User: The target is a DUF4142 domain-containing protein from Nostoc.
Target sequence: MHEVSKQTIETAQKHAQKSIEHSKEVQELGKSLQTDDQIEPEQKERIEAYGETMHEHAQKFEELAHRLIKDPSTDVFSEVVEEHIKVNQAHIEATKEFQKIEPPA
Starting nanobody, numbered sequentially along the chain: QVQLVESGGGLVQPGGSLRLSCAASRSIRGINSVGWYRQAPGKERESVASHKVGGPIEYADSVKGRFTISRDNAKNTVYLQMNSLKPEDTAVYYCTTRYLFEEEESWGQGTQVTVSS

Structure prediction before any mutation:
Amino acid sequence: MHEVSKQTIETAQKHAQKSIEHSKEVQELGKSLQTDDQIEPEQKERIEAYGETMHEHAQKFEELAHRLIKDPSTDVFSEVVEEHIKVNQAHIEATKEFQKIEPPA
Amino acid sequence: QVQLVESGGGLVQPGGSLRLSCAASRSIRGINSVGWYRQAPGKERESVASHKVGGPIEYADSVKGRFTISRDNAKNTVYLQMNSLKPEDTAVYYCTTRYLFEEEESWGQGTQVTVSS
């Protein structure tokens, strides 16, 4: 059984904590926009859905990153990477939604 | 890259009021935090008011109860309402924003506020 390095574990922990913070910021901004009459209801729903998805996977990422401390196997690390990728995918989709919001001419 | 333009500064007598505006070149719907800073001649820049979405509004002790930060997404503008102005409020006031997916704050060029008899 191969073990991942201490540096890899530390990096995973830092990225997981950052992912949690970013997902919470997406959710809070999405909440603040729910009463904005100039944003289409469907866009509000997509923002909320991507924020929820991002947070869900960020929580799993953090859980697995903590598990990696106790079991630094490449099998656990593979699960960490899978959840990190899902967080990043949701982050990209949330970014696209916010970029569609245009300033006044 | 966002451009921020402050306006609404000027000369005012003690006890007067001013409302500063900060117009943004990008939709402010995407900002995670907004703030106002000021710098008087020969002094360090100081935070006057700030608001991170989801958190409490923070004010400097010297302005609590007199200044109010706000925003209007539809007008794409951030505001600082300044009441009961004092000579010590004289400074250049700067608007700052940080957008959700960016690490750096953006700053305007500032607007002069002068409180004098």

Advisor: Every structure here is predicted, and each statement about binding comes from computing how good that structure's interface looks, with nothing measured.

User: What happens if the binder's CDR1 takes the mutation glycine 30 to alanine?

Advisor: Predicted binding is stronger. Gly30 only grazes the target's Leu29, whereas the new methyl group rests against the target's Phe98, probably adding a little hydrophobic burial. This variant becomes the baseline.

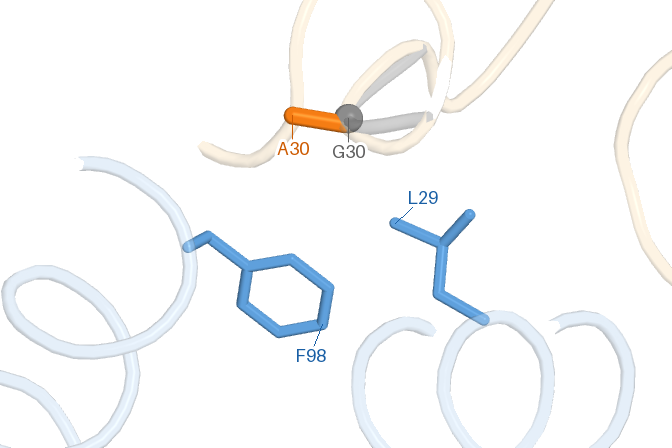
Glycine 30 to alanine near the target's Leu29 and Phe98, with the old residue in gray, the new one in orange and target residues in blue. The close-ups each come from a single predicted structure, whose polar contacts are dashed; only those that persist from model to model count as bonds in the text.

User: What about glycine 54 to glutamate, in CDR2?

Advisor: Predicted affinity is lower. Gly54 just brushes the target's Glu28, while glutamate lies against Glu28, Lys31 and Ser32. However, the binder's Lys52 loses its salt bridge to the target's Glu25, which may cost more than the new contacts repay. Gly54 stays.

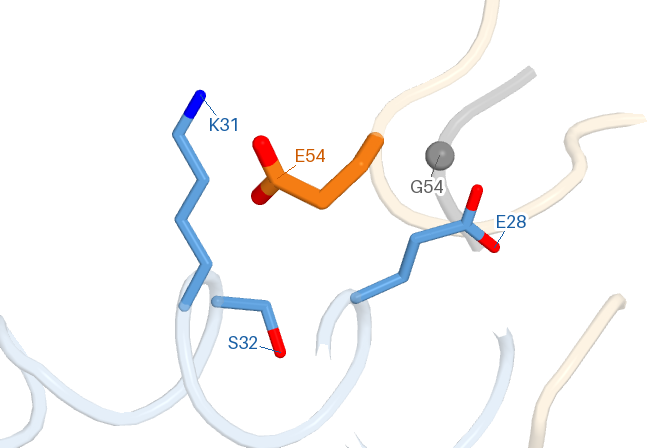
Glycine 54 to glutamate, with the target's Glu28, Lys31 and Ser32.

User: How does alanine 30 to tyrosine fare together with phenylalanine 101 to tyrosine, in CDR3?

Advisor: This variant is expected to be a much weaker binder and is set aside. In the baseline, Ala30 meets the target's Phe98, and Phe101 sits against the target's His22, Val26, His91 and Thr95. With both tyrosines, the complex cannot be modelled reliably. Crowding is plausible, but either mutation could be responsible.

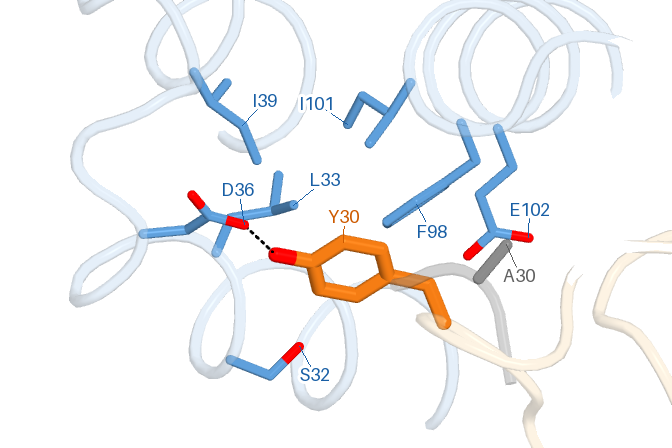
Alanine 30 to tyrosine, with target residues including Leu33, Phe98 and Ile101.

User: And glycine 54 to leucine?

Advisor: Predicted binding is weaker, so the baseline stands. Like glutamate, leucine reaches the target's Glu28, Lys31 and Ser32, and the binder's Lys52 again loses its salt bridge to Glu25. The binder's Arg29 gains a hydrogen bond to the target's Gln38, apparently too little to compensate. Since leucine is neutral, charge alone is unlikely to explain both results.

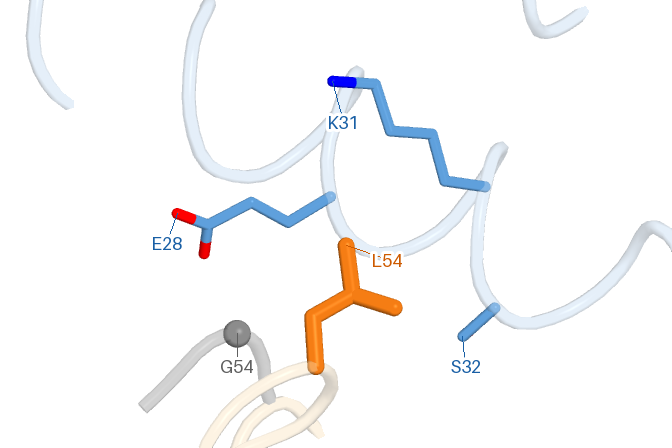
Glycine 54 to leucine beside the target's Glu28, Lys31 and Ser32.

User: What does glycine 55 to arginine do?

Advisor: Predicted affinity is essentially unchanged. Neither residue at this CDR2 position keeps a consistent contact with the target, so the added charge seems to find no partner. The mutation is not carried forward.

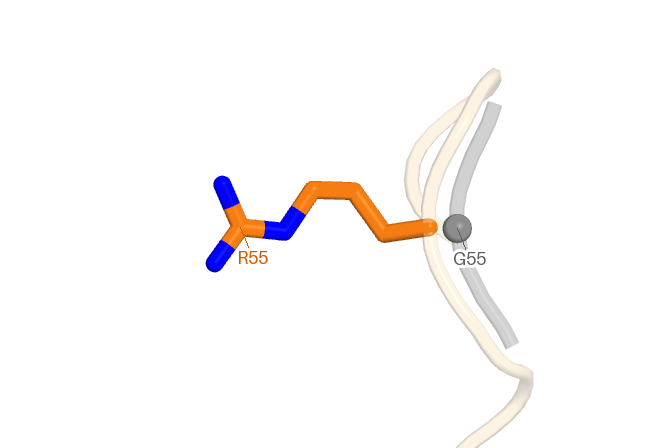
Glycine 55 to arginine, with no target residue near enough to appear.

User: What about arginine 29 to tyrosine, in CDR1?

Advisor: The mutation is predicted to be very harmful. Arg29 runs alongside the target's Leu33, Gln38, Ile39 and Ile101 and forms a salt bridge with Asp36. Tyrosine offers neither the flexible chain nor the positive charge, which may be why no dependable binding arrangement emerges. Arg29 stays.

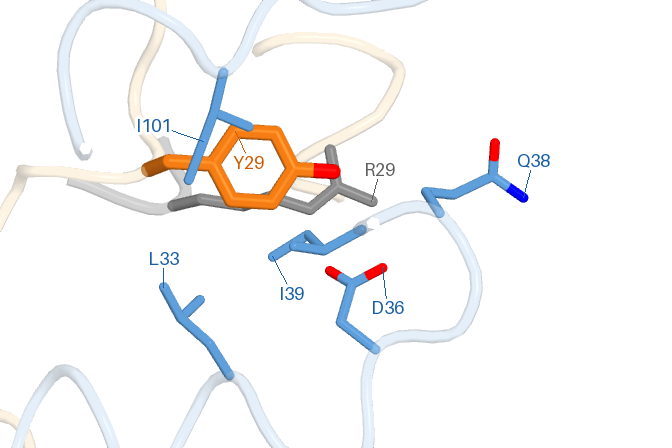
Arginine 29 to tyrosine among the target's Leu33, Asp36, Gln38, Ile39 and Ile101.

User: And isoleucine 31 to valine, in the same loop?

Advisor: This variant is expected to be a stronger binder and becomes the baseline. Both side chains make only glancing contact with the target's Leu29, and the binder's framework Asn73 actually loses a hydrogen bond to the target's Asp36. The contacts do not explain the gain, though a smaller side chain might let CDR1 settle differently.

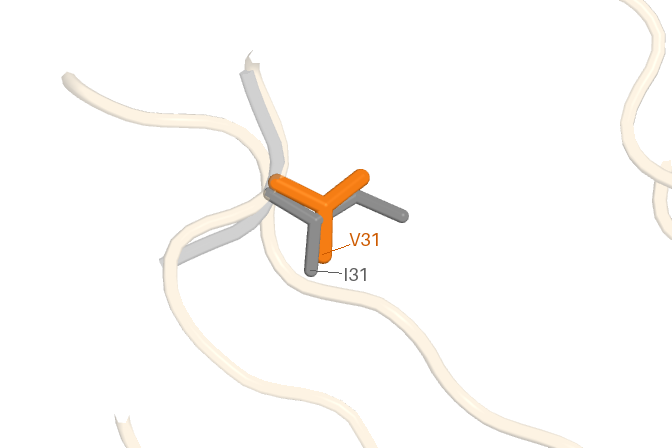
Isoleucine 31 to valine, with no target residue within drawing range.

User: How does leucine 100 to phenylalanine turn out, in CDR3?

Advisor: Predicted affinity is far lower. Leu100 nestles against the target's Glu25 and a hydrophobic patch of Val26, Leu29 and Phe98. Phenylalanine is also hydrophobic, but its larger, flat ring may not fit there, and the prediction finds no convincing placement for the binder. Leucine is kept.

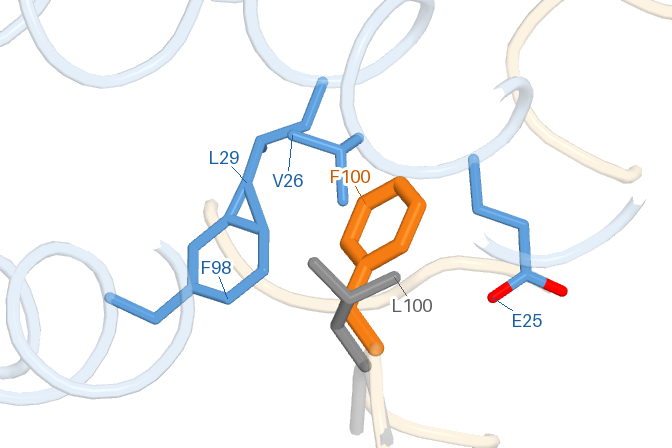
Leucine 100 to phenylalanine, with the target's Glu25, Val26, Leu29 and Phe98.

User: What about serine 27 to valine, in CDR1?

Advisor: Predicted binding is much weaker, and the baseline holds. Ser27 lies against a target loop at Ile101, Glu102 and Pro103. Valine adds a branch and removes the hydroxyl, either of which could upset that fit, but the modelled complex is too uncertain to show how.

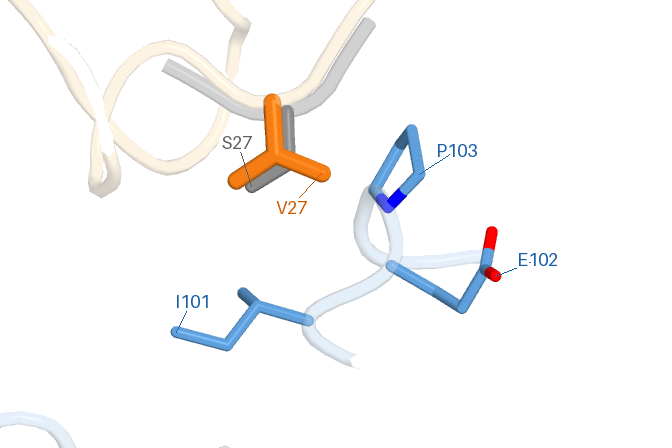
Serine 27 to valine next to the target's Ile101, Glu102 and Pro103.

User: Suppose arginine 29 to lysine is combined with leucine 100 to threonine.

Advisor: The pair is predicted to be very harmful and is dropped. No trustworthy complex emerges. Lysine keeps the charge but lacks the reach and broad head that Arg29 brings to the target's Asp36. Threonine is shorter and more polar than Leu100, so it would probably cover the target's Val26, Leu29 and Phe98 less well. The two effects cannot be separated.

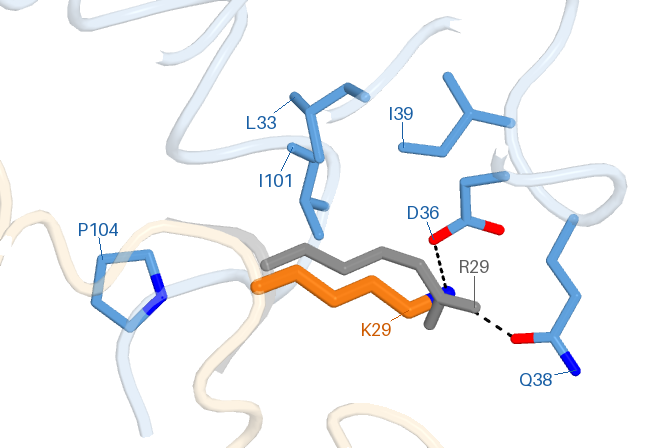
Arginine 29 to lysine, with target residues including Leu33, Asp36, Ile39 and Ile101.

User: What happens with phenylalanine 101 to glycine?

Advisor: Predicted affinity is higher, making this the new baseline. The ring of Phe101 leans on the target's Val26, His91, Ala94 and Thr95, while glycine only skims His91 and Thr95. Lost contacts do not account for a gain, but glycine may let CDR3 adopt a backbone shape that suits the site better.

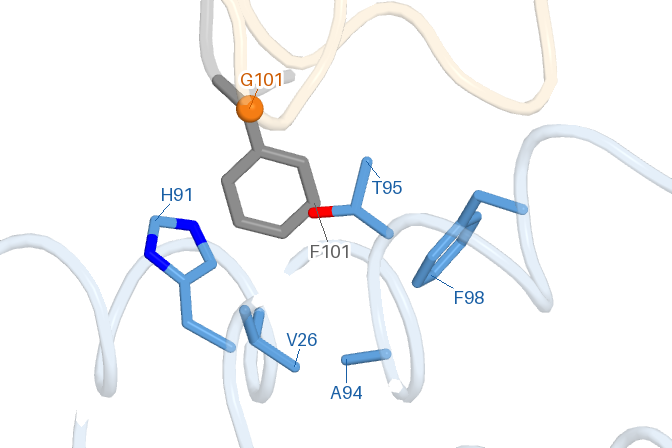
Phenylalanine 101 to glycine, with the target's Val26, His91, Ala94, Thr95 and Phe98.

User: And serine 27 to threonine?

Advisor: This variant is expected to be a weaker binder, so Ser27 remains. Threonine keeps serine's contact with the target's Ile101 but loses Glu102 and Pro103. It does have a hydroxyl, and its predicted penalty is milder than valine's, yet the extra methyl seems to spoil the close approach.

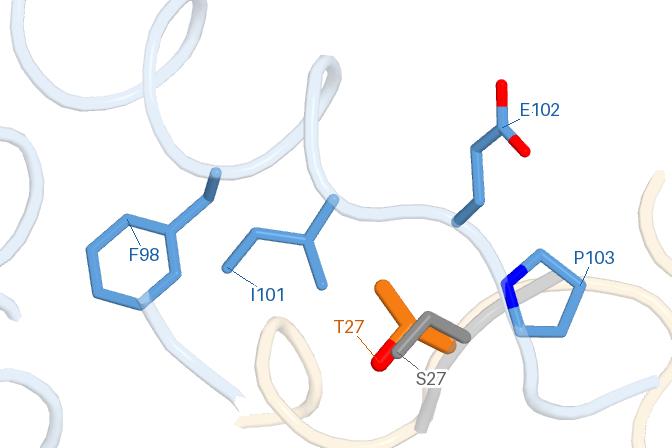
Serine 27 to threonine beside the target's Phe98, Ile101, Glu102 and Pro103.

User: What does glycine 101 to serine do?

Advisor: Predicted binding is far weaker, and glycine stays. The faint contact shifts from the target's His91 and Thr95 to Thr95 and Gln99, which hardly explains so large a drop. Serine is small but does worse than the bulky phenylalanine, so glycine's advantage may lie in backbone freedom more than size.

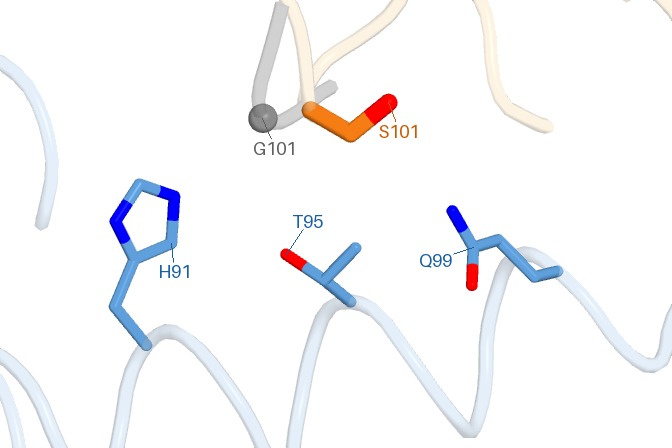
Glycine 101 to serine near the target's His91, Thr95 and Gln99.

User: How about serine 27 to alanine?

Advisor: Predicted affinity is much lower, so the mutation is not kept. Alanine still meets the target's Ile101 and Pro103 but loses Glu102, and its neighbors rearrange. The binder's Arg29 leaves the target's Ile39 and hydrogen-bonds to the backbone of Glu102. The binder's Ala30 moves from the target's Phe98 to Ile101, and its Asn32 loses a hydrogen bond to the target's Glu25. Taken with valine and threonine, this suggests that a small side chain with a hydroxyl helps position CDR1.

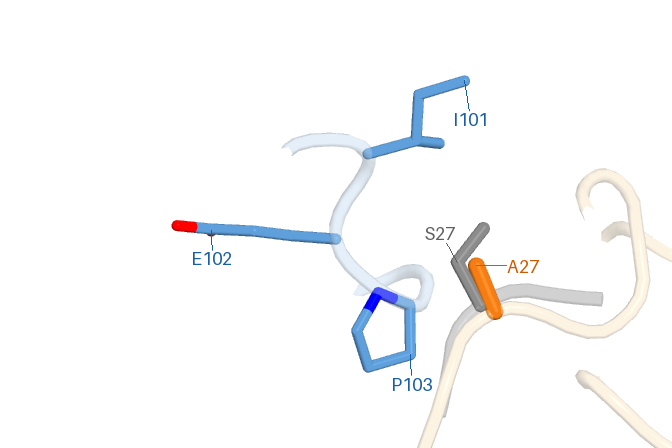
Serine 27 to alanine, with the target's Ile101, Glu102 and Pro103.

User: What about glycine 54 to tyrosine along with glycine 101 to glutamine?

Advisor: This variant is expected to be a far weaker binder and is left behind. The glycines make light contact, Gly54 with the target's Glu28 and Gly101 with its His91 and Thr95. With both replaced, the binder's position is unresolved. Losing Gly101 is a plausible cause given the serine result, but tyrosine may contribute too.

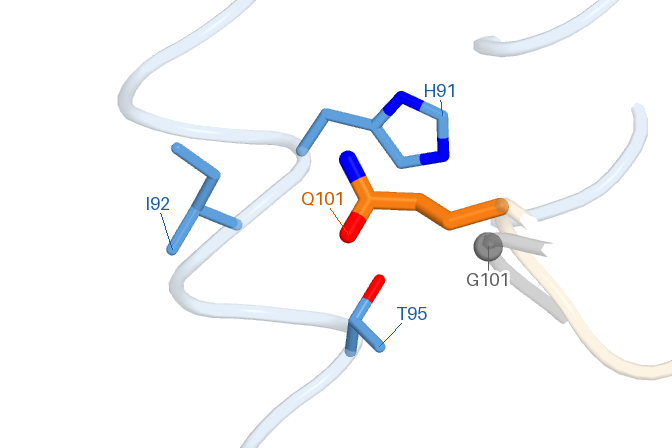
Glycine 101 to glutamine near the target's His91, Ile92 and Thr95.

User: And arginine 98 to histidine, in CDR3?

Advisor: The mutation is predicted to be harmless, though no improvement. Arg98 forms a salt bridge with the target's Glu25, while the shorter histidine has no lasting target contact. That bridge seems to contribute little, perhaps because the binder's Lys52 also pairs with Glu25. The baseline keeps Arg98.

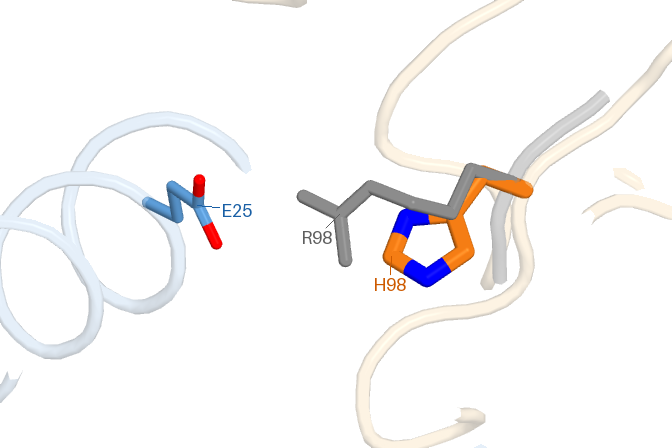
Arginine 98 to histidine, with the target's Glu25.

User: What happens with asparagine 32 to alanine in CDR1, plus glycine 54 to histidine?

Advisor: Together they are predicted to be helpful, and both enter the baseline. Ala32 replaces asparagine's hydrogen bond to the target's Glu25 with a simple packing contact. Where Gly54 brushes the target's Glu28, His54 lies along Glu21, Lys24 and Glu25 and hydrogen-bonds to Glu21.

The binder's Lys52 loses its salt bridge to Glu25, as with glutamate and leucine at 54, but here it pairs with Glu21 instead. These links to Glu21 may make the difference, although neither mutation can be credited alone.

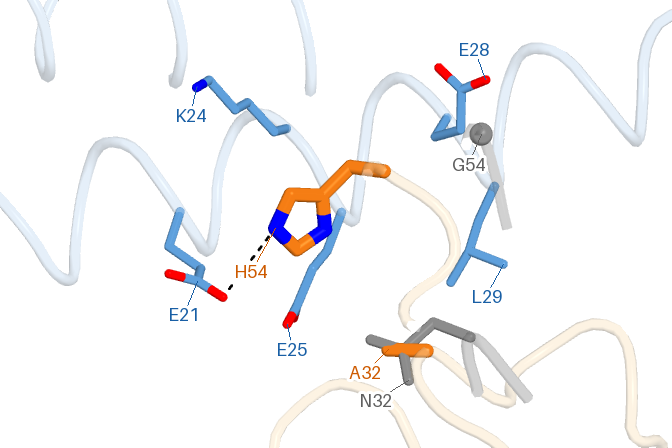
Glycine 54 to histidine and asparagine 32 to alanine, with the target's Glu21, Lys24, Glu25, Glu28 and Leu29.

User: What about valine 31 to threonine?

Advisor: Predicted binding is weaker, so Val31 stays. Both residues only graze the target's Leu29. The binder's Val53 gains contact with the target's Glu25, and its His54 with Glu28, so the contacts do not explain the drop. Threonine is close to valine in shape, which hints that the loop prefers a nonpolar residue here.

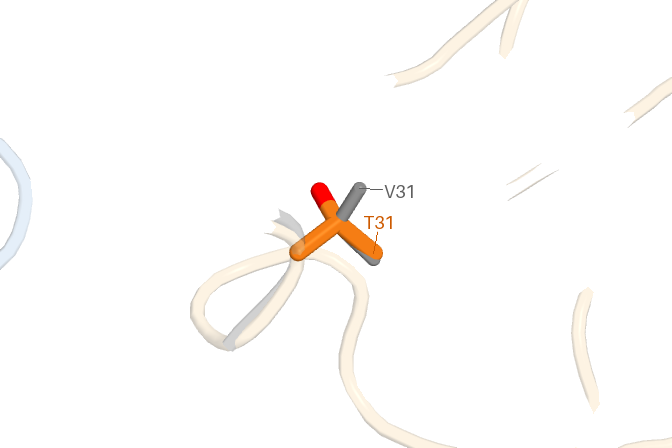
Valine 31 to threonine, with no target residue close enough to show.

User: Which design is best overall, and what does this target want from a binder?

Advisor: The best carries glycine 30 to alanine, isoleucine 31 to valine, asparagine 32 to alanine, glycine 54 to histidine and phenylalanine 101 to glycine. Its interface is modelled with confidence, and its predicted binding is far stronger than the starting design's.
Final sequence: QVQLVESGGGLVQPGGSLRLSCAASRSIRAVASVGWYRQAPGKERESVASHKVHGPIEYADSVKGRFTISRDNAKNTVYLQMNSLKPEDTAVYYCTTRYLGEEEESWGQGTQVTVSS

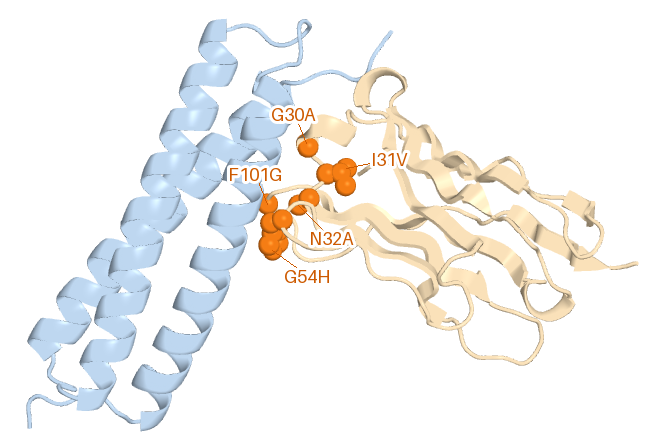
The final complex, with the target in pale blue, the binder in pale orange and side chains that differ from the start as orange spheres.

The predictions favor covering the target's hydrophobic Val26, Leu29 and Phe98 with modest aliphatic side chains: the binder's Leu100 across the patch, Ala30 at Phe98 and Val53 at Leu29. At the target's loops, they favor the binder's Arg29, whose long chain lies against Leu33, Ile39 and Ile101 while its charge pairs with Asp36, and the small, polar Ser27 beside Ile101.

Along the helix bearing the target's Glu21 and Glu25, they favor the binder's His54 and Ala32 together, with Lys52 supplying a positive charge. Valine at binder position 31 and flexible glycine at 101 are preferred despite making little contact, while positions 55 and 98 tolerate the mutations tried.

The predictions argue against aromatic rings at binder positions 29 and 100, valine, threonine or alanine at 27, threonine at 31, glutamate or leucine at 54, and serine at 101. They favor a close fit and well-paired charges over simply adding contact.